# Side-chain swaps in a minibinder against a RelE/ParE family toxin

This site posed a problem of mixed chemistry: a binder had to cover hydrophobic side chains and small alanines while accommodating the lysines, arginines and glutamates around them. The target was a RelE/ParE family toxin of a type II toxin-antitoxin system from the Terrabacteria group, and the binder was a 90-residue minibinder. All structures and changes in binding described here were computed, not measured.

Target sequence: MKALHFDAYTKKDGTTPFRDFLTTLPAKDRAKLLATITKIEEHGLAEATRQQWVKHLEGEIWEIRSQFANNIQRACYFHAERDHYIITHGFTKKTQKTPRSEIRKAQTFYKLYKQEG

Starting binder sequence: MTDREEVDRLLEEYLGRPEVRAALEEARARGTPRAALLGRILISAIRWAVALYVQDVRRSTSEEERRAHRRELEEDVAALVEHIVAALRQ

Predicted structure:
Amino acid sequence: MKALHFDAYTKKDGTTPFRDFLTTLPAKDRAKLLATITKIEEHGLAEATRQQWVKHLEGEIWEIRSQFANNIQRACYFHAERDHYIITHGFTKKTQKTPRSEIRKAQTFYKLYKQEG
Amino acid sequence: MTDREEVDRLLEEYLGRPEVRAALEEARARGTPRAALLGRILISAIRWAVALYVQDVRRSTSEEERRAHRRELEEDVAALVEHIVAALRQ
């Protein structure tokens, strides 16, 4: 039984930023990230944190951490309710720190999600 | 037909593919909790890939685009099988 479930945030216009990001990745990079997401779902956040598959960024925003070869992917997410978590978007990491613009983007999606629900 | 129904239908199709069945059978044959987990990860990751495909096809405006999305799904499933089989054999 899975410990938690991720879904991707979908905007009012029907677009899904995380899905759009996934389409930009090479197939092996995408496969690795999807496998990482499902591994977190199966293990739960305590284990995922110990294994460094996830990391807290700021406030309600966390990141999923994936890498294939030299390509580093990150996906921001937040806790919605119970065992349900929402991925806001993904990006390829080009610096050692997560850019503040990515954190602010995730925070904006979090606020929109809360207003809608 | 809803996106969820279409995703479920396509997932069943891909789980029936020889390469996916072989990977899942290898996981079952190992009989360890780790191997069982890797099998569940493969199934769930394929479901994610199928969901992406369904959404991409719904936004497509040409048969060429739909064929390209299908080729991408085939590549994703192949990459997922490769990844999980490698993990099983570690």
């Amino acid at each position: 039984m899975k410990a938690l479930h991720f879904d991707a945030y979908t905007k009012k216009d029907g677009t899904t930023p995380f899905r759009d990001f996934l389409t930009t990745l090479p197939a092996k990079d995408r496969a690795k990230l999807l496998a990482t997401i499902t591994k977190i779902e199966e293990h739960g956040l305590a284990e995922a944190t110990r294994q460094q598959w996830v990391k807290h960024l700021e406030g309600e925003i966390w990141e999923i951490r994936s890498q294939f070869a030299n390509n580093i992917q990150r996906a921001c997410y937040f806790h919605a309710e119970r065992d349900h978590y929402i991925i806001t978007h993904g990006f390829t990491k080009k610096t050692q720190k997560t850019p503040r613009s990515e954190i602010r983007k995730a925070q904006t999606f979090y606020k929109l999600y809360k207003q809608e629900g | 037909m809803t996106d969820r129904e279409e995703v479920d239908r396509l997932l069943e199709e891909y789980l029936g593919r020889p390469e996916v069945r072989a990977a899942l059978e290898e996981a079952r044959a190992r009989g360890t909790p780790r191997a069982a987990l890797l099998g569940r990860i493969l199934i769930s990751a394929i479901r994610w890939a199928v969901a992406l495909y369904v959404q991409d096809v719904r936004r497509s405006t040409s048969e060429e685009e739909r064929r390209a999305h299908r080729r991408e799904l085939e590549e994703d499933v192949a990459a997922l099988v490769e990844h999980i089989v490698a993990a099983l054999r570690q």

The binder met the toxin with its third and fourth helices. Each round altered the parent sequence, meaning the best design up to that point.

## Round 1: R40Y

Binder Arg40, on helix 3, lay against target Glu42 and formed a salt bridge with it. With tyrosine there, the design was predicted to bind far worse. No reliable pose emerged, but losing the positive partner for Glu42 was a plausible cause.

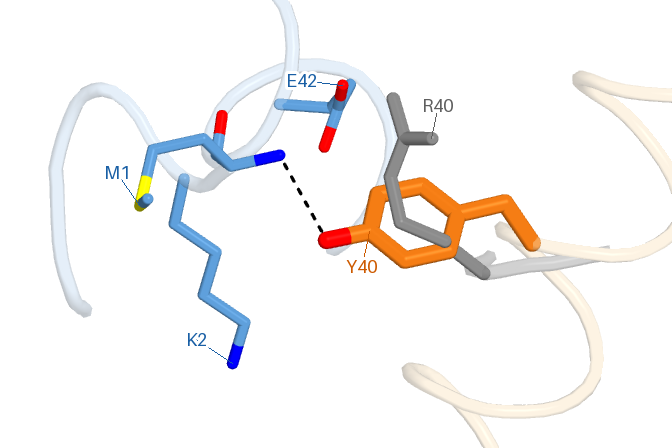
R40Y near target Met1, Lys2 and Glu42, with the old side chain gray, the new one orange and target residues blue. Throughout, dashed lines are the polar contacts of just the one model drawn; some don't hold up in repeat predictions, and the text doesn't count them.

## Round 2: L37H and R40E

Two helix 3 residues changed together: Leu37, which touched target Glu42 and His43, and Arg40, the salt-bridge partner of Glu42. Predicted affinity decreased. His37 kept the leucine's contacts and hydrogen-bonded to Glu42, while Glu40 lay against that same acid without a salt bridge. Charge repulsion probably contributed, although neither swap was tested alone.

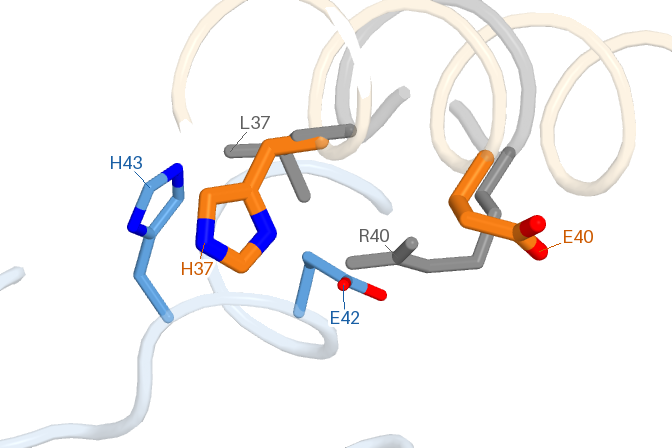
L37H and R40E beside target Glu42 and His43.

## Round 3: L80K

On helix 4, binder Leu80 rested on target Ala31. Lysine in its place was expected to reduce affinity sharply. The complex could not be modelled with confidence; burying a charge against an alanine methyl group would likely be costly.

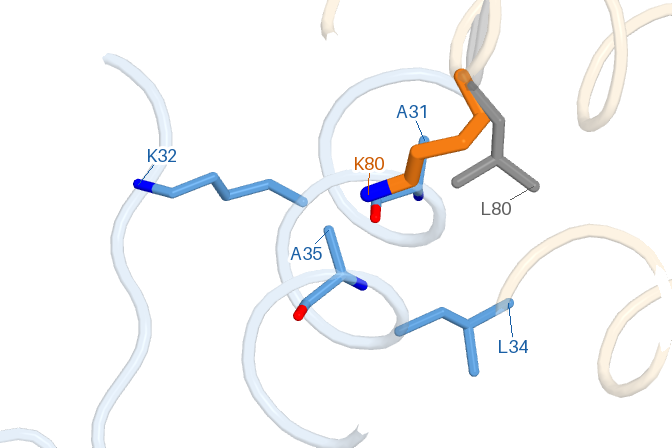
L80K, laid onto the earlier design's pose, with target Ala31, Lys32, Leu34 and Ala35.

## Round 4: L80V

The same leucine over target Ala31 was shortened to valine. This variant was predicted to bind more weakly. Val80 still reached Ala31, which suggested that a smaller hydrophobic group preserved the contact but filled the space less well.

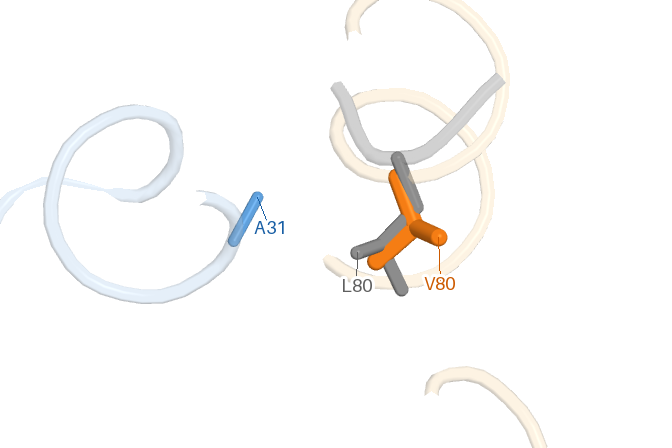
L80V opposite target Ala31.

## Round 5: S44K

Binder Ser44, on helix 3, hydrogen-bonded to target Lys2 and touched Thr38. Swapping it for lysine increased predicted affinity, and S44K entered the parent sequence. Lys44 gave up the hydrogen bond, stayed against Thr38 and formed a salt bridge with target Glu42. The new charge pair apparently outweighed the lost bond.

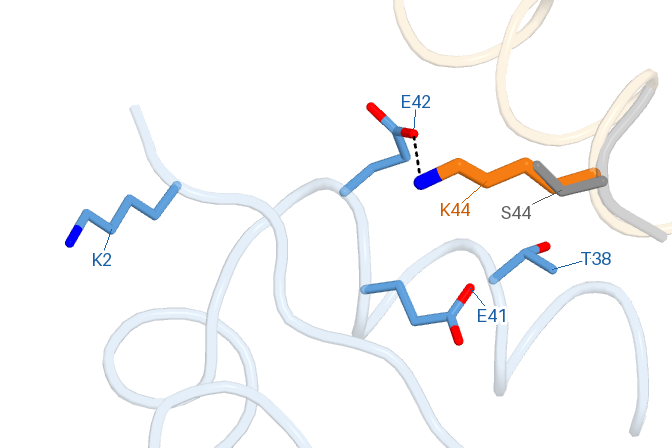
S44K among target Lys2, Thr38, Glu41 and Glu42.

## Round 6: K44Y and L52I

Tyrosine replaced binder Lys44, which contacted target Thr38 and Glu42, and isoleucine replaced Leu52, which lay farther along helix 3 against target Arg19 and Leu22. The pair was predicted to bind much more weakly. Tyr44 touched target Lys2, Thr38 and Glu42 but made no salt bridge, while Ile52 kept the leucine's partners. The missing charge was a likely factor, though a cost from isoleucine's branching could not be excluded.

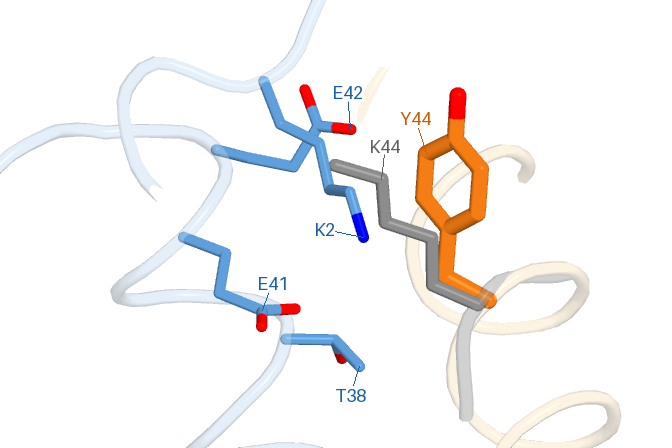
K44Y with target Lys2, Thr38, Glu41 and Glu42.

## Round 7: W48Y

Binder Trp48, in the middle of helix 3, sat against target Phe6, Phe18, Leu34 and Ile37. Tyrosine was expected to reduce affinity. Of that patch, Tyr48 packed only against Ile37, but it also touched target Thr38 and Glu41 and hydrogen-bonded to Glu41 and the Phe6 backbone. Elsewhere, binder Glu72 gained a salt bridge to target Arg30. These polar gains seemingly could not replace the broad hydrophobic cover of the indole.

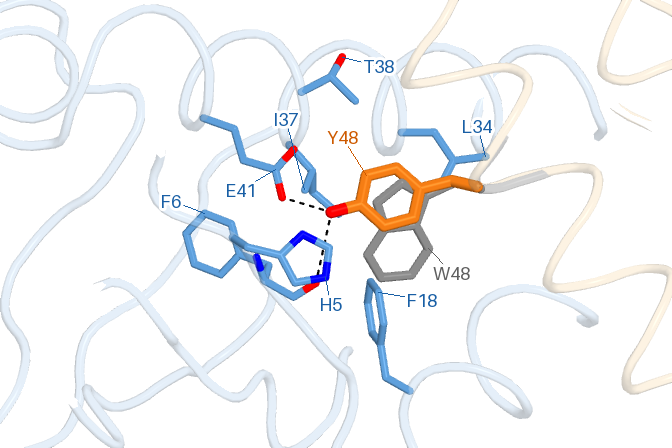
W48Y amid target His5, Phe6, Phe18, Leu34, Ile37, Thr38 and Glu41.

## Round 8: L37I

Binder Leu37, against target Glu42 and His43, became its isomer isoleucine. The design was predicted to bind more tightly, and the swap was carried forward. The new residue had the same neighbours. Binder Glu72 gained packing and a salt bridge with target Arg30, while binder Lys44 lost its packing against Glu42 but kept the salt bridge. The binder may have settled a little differently; the local contacts did not explain the gain.

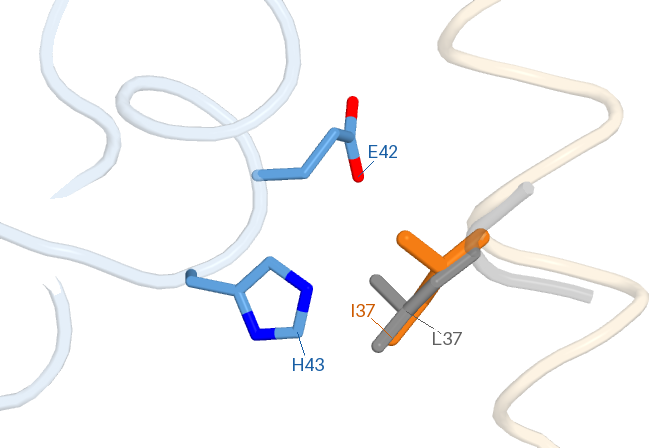
L37I next to target Glu42 and His43.

## Round 9: E72Y

In the parent sequence, Glu72 on helix 4 now lay along target Arg30 and paired with its charge. Predicted affinity fell when it became tyrosine. The ring only grazed Arg30, so the loss of both packing and charge pairing was the likely reason.

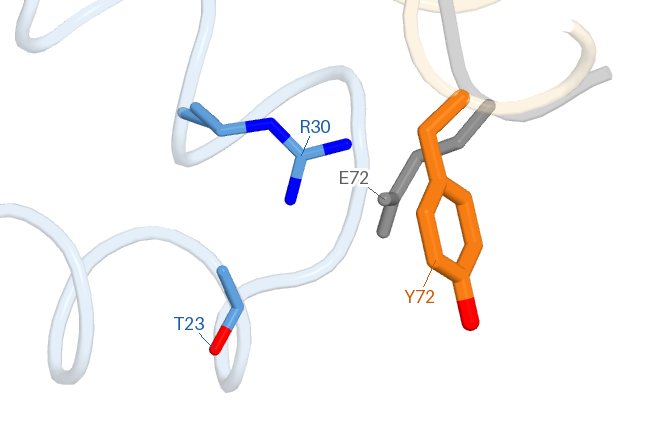
E72Y near target Thr23 and Arg30.

## Round 10: E75A and E82A

Alanine replaced two helix 4 glutamates: Glu75, which only brushed target Ala27, and Glu82, which formed a salt bridge with target Lys28. The variant was predicted to bind worse. Ala75 remained marginal, and Ala82 had no lasting contact. Binder Lys44 gained a salt bridge to target Glu41, but binder Gln55 lost a hydrogen bond to target Arg19, and binder Arg59 no longer leaned on that arginine. The broken Lys28 pair was the simplest explanation, though the swaps were not separated.

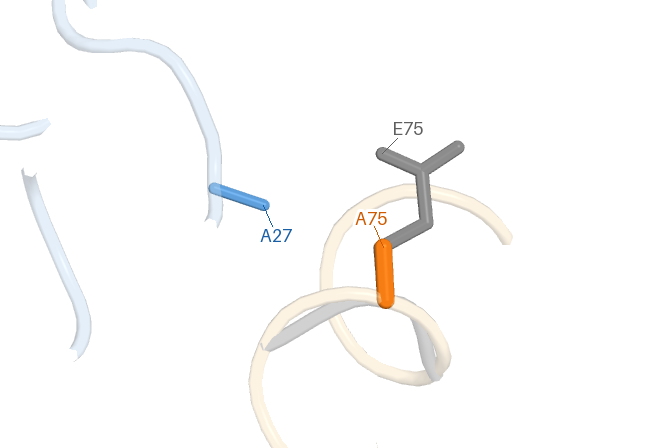
E75A beside target Ala27.

## Round 11: I41N

Binder Ile41, on helix 3, nestled among target Ala35, Thr38 and Lys39. With asparagine, predicted affinity decreased steeply. Asn41 touched only Thr38, and the same Gln55 and Arg59 interactions with target Arg19 disappeared. A small polar amide probably could not fill a space suited to a branched hydrocarbon.

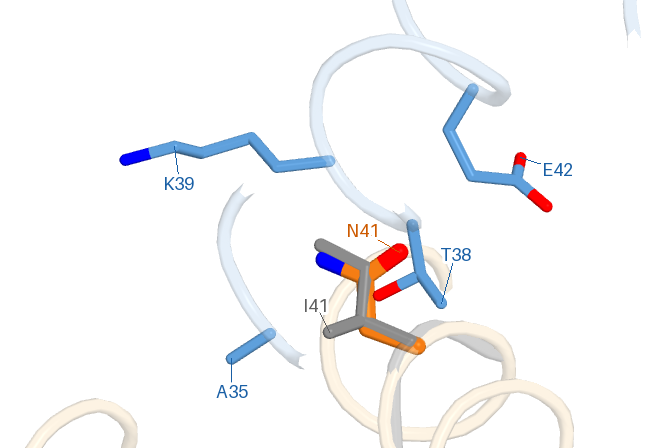
I41N with target Ala35, Thr38, Lys39 and Glu42.

## Round 12: L80E

Glutamate took the place of binder Leu80 over target Ala31. The design was predicted to bind far more weakly, and no dependable pose was found. Both signs of charge had now fared badly here, which pointed to a need for a nonpolar side chain.

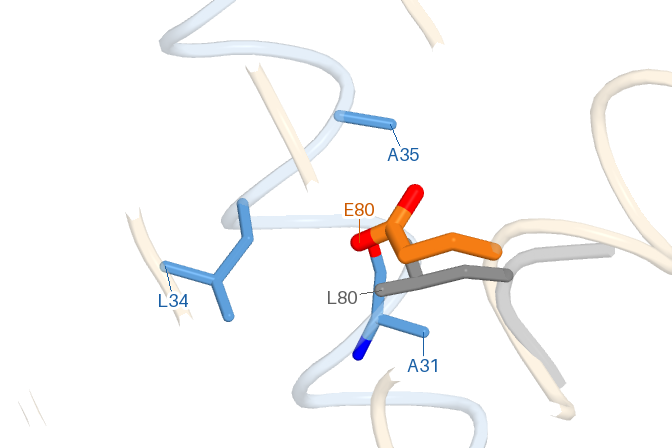
L80E facing target Ala31, Leu34 and Ala35.

## Round 13: D76W

Binder Asp76, on helix 4, lay against target Arg30 in a salt bridge. Tryptophan was expected to reduce affinity greatly. Trp76 spread across target Leu22, Arg30, Ala31 and Leu34, and binder Asp56 and Ala79 picked up target Arg19 and Ala27, respectively. However, the salt bridge went, as did the packing of binder Ile37 on His43 and Leu52 on Leu22, and the Gln55 hydrogen bond to Arg19. The bulky ring probably disturbed the wider fit while depriving Arg30 of a countercharge.

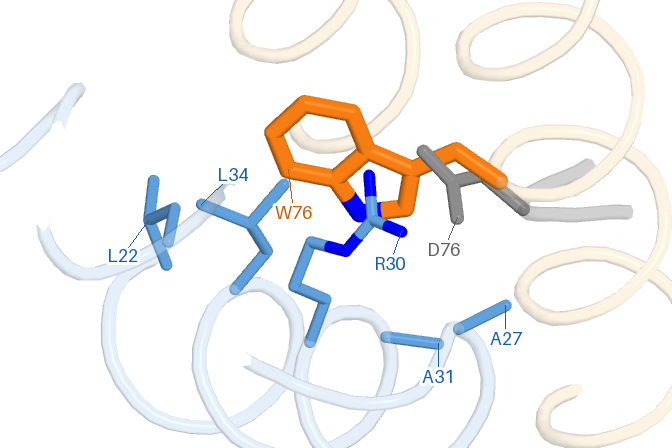
D76W among target Leu22, Ala27, Arg30, Ala31 and Leu34.

## Round 14: K44S and L80I

Binder Lys44, which touched target Thr38 and paired with Glu42, reverted to serine, while Leu80, on target Ala31, became isoleucine. Predicted affinity was essentially unchanged, and the parent sequence was retained. Ser44 traded the salt bridge for its earlier hydrogen bond to target Lys2, and Ile80 still met Ala31. Since lysine had outperformed serine in round 5, isoleucine may have offset a loss, but it was never tested alone.

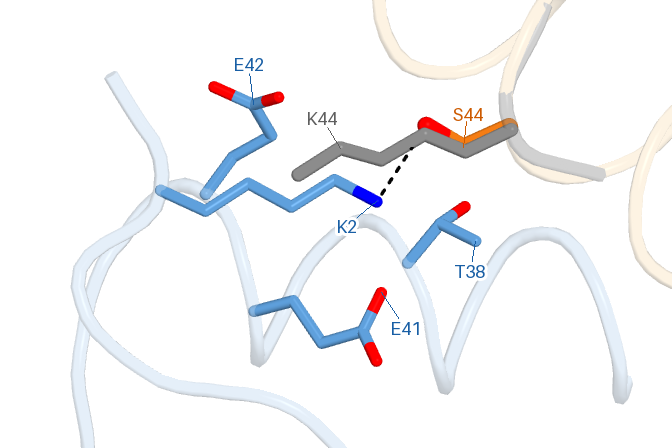
K44S with target Lys2, Thr38, Glu41 and Glu42.

## Round 15: I41R

Arginine replaced binder Ile41 in its seat among target Ala35, Thr38 and Lys39. This design was predicted to bind much worse. Arg41 hydrogen-bonded to the Ala35 backbone and lay against target Thr38, Lys39 and Glu42. Binder Trp48 and His83 gained contacts with target Asp7 and Ala35, respectively, but binder Ala45 left target Leu34, and the Gln55 hydrogen bond and Arg59 packing at target Arg19 were lost. As with asparagine, a polar group seemed a poor substitute for compact packing against Ala35.

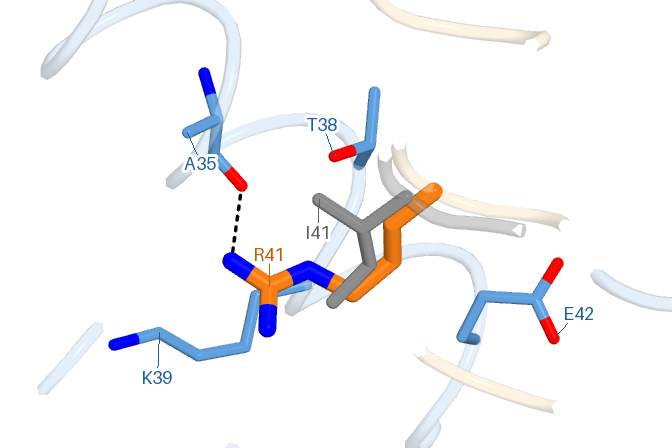
I41R against target Ala35, Thr38, Lys39 and Glu42.

## Round 16: L52F and H83L

Binder Leu52, against target Arg19 and Leu22, became phenylalanine, and His83, on helix 4 against target Lys32, became leucine. Together they were expected to enhance affinity, and both were kept. Phe52 held the old contacts and also reached target Ala8, while Leu83 stayed on Lys32. Binder Trp48 exchanged target Phe18 for Asp7, binder Gln55 left Arg19 to hydrogen-bond to target Thr16, and binder Glu72 added a salt bridge to Arg19. Fuller packing by the ring, a better match of leucine to the lysine's aliphatic stem, or both could have been responsible.

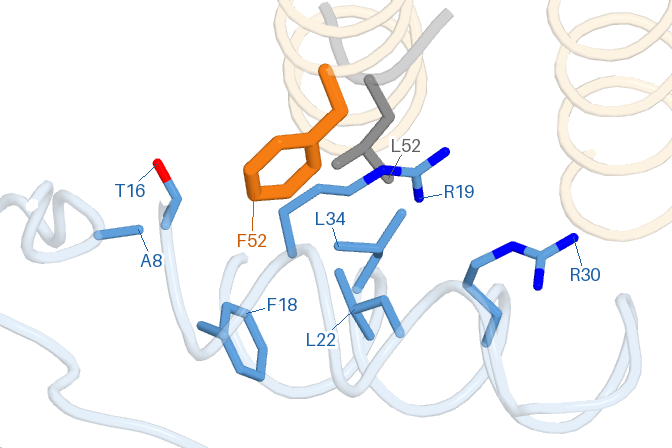
L52F surrounded by target Ala8, Thr16, Phe18, Arg19, Leu22, Arg30 and Leu34.

## The design with L37I, S44K, L52F and H83L

The best design overall carried these four swaps. It was predicted to bind far better than the start, and its interface was modelled with confidence.

Final binder sequence: MTDREEVDRLLEEYLGRPEVRAALEEARARGTPRAAILGRILIKAIRWAVAFYVQDVRRSTSEEERRAHRRELEEDVAALVELIVAALRQ

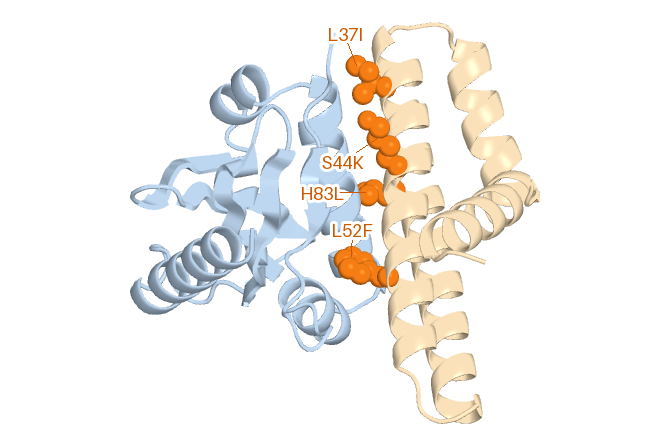
The final complex, with the target pale blue, the binder pale orange and the side chains from L37I, S44K, L52F and H83L as orange spheres.

The predictions favored a hydrophobic centre on the binder: isoleucine at 41 against target Ala35, Thr38 and Lys39, tryptophan at 48 over target Phe6, Leu34 and Ile37, and leucine, or possibly isoleucine, at 80 on target Ala31. Isoleucine was preferred to leucine at binder position 37, and Phe52 and Leu83 were favored as a pair.

Around that centre they favored complementary charges: basic residues at binder positions 40 and 44 near target Glu42, acids at 72 and 76 facing target Arg30, and probably an acid at 82 for target Lys28. They argued against charges at 80, polar side chains at 41, smaller replacements at 48 or 80, and aromatic rings in place of salt-bridging residues, even where the ring touched more of the target.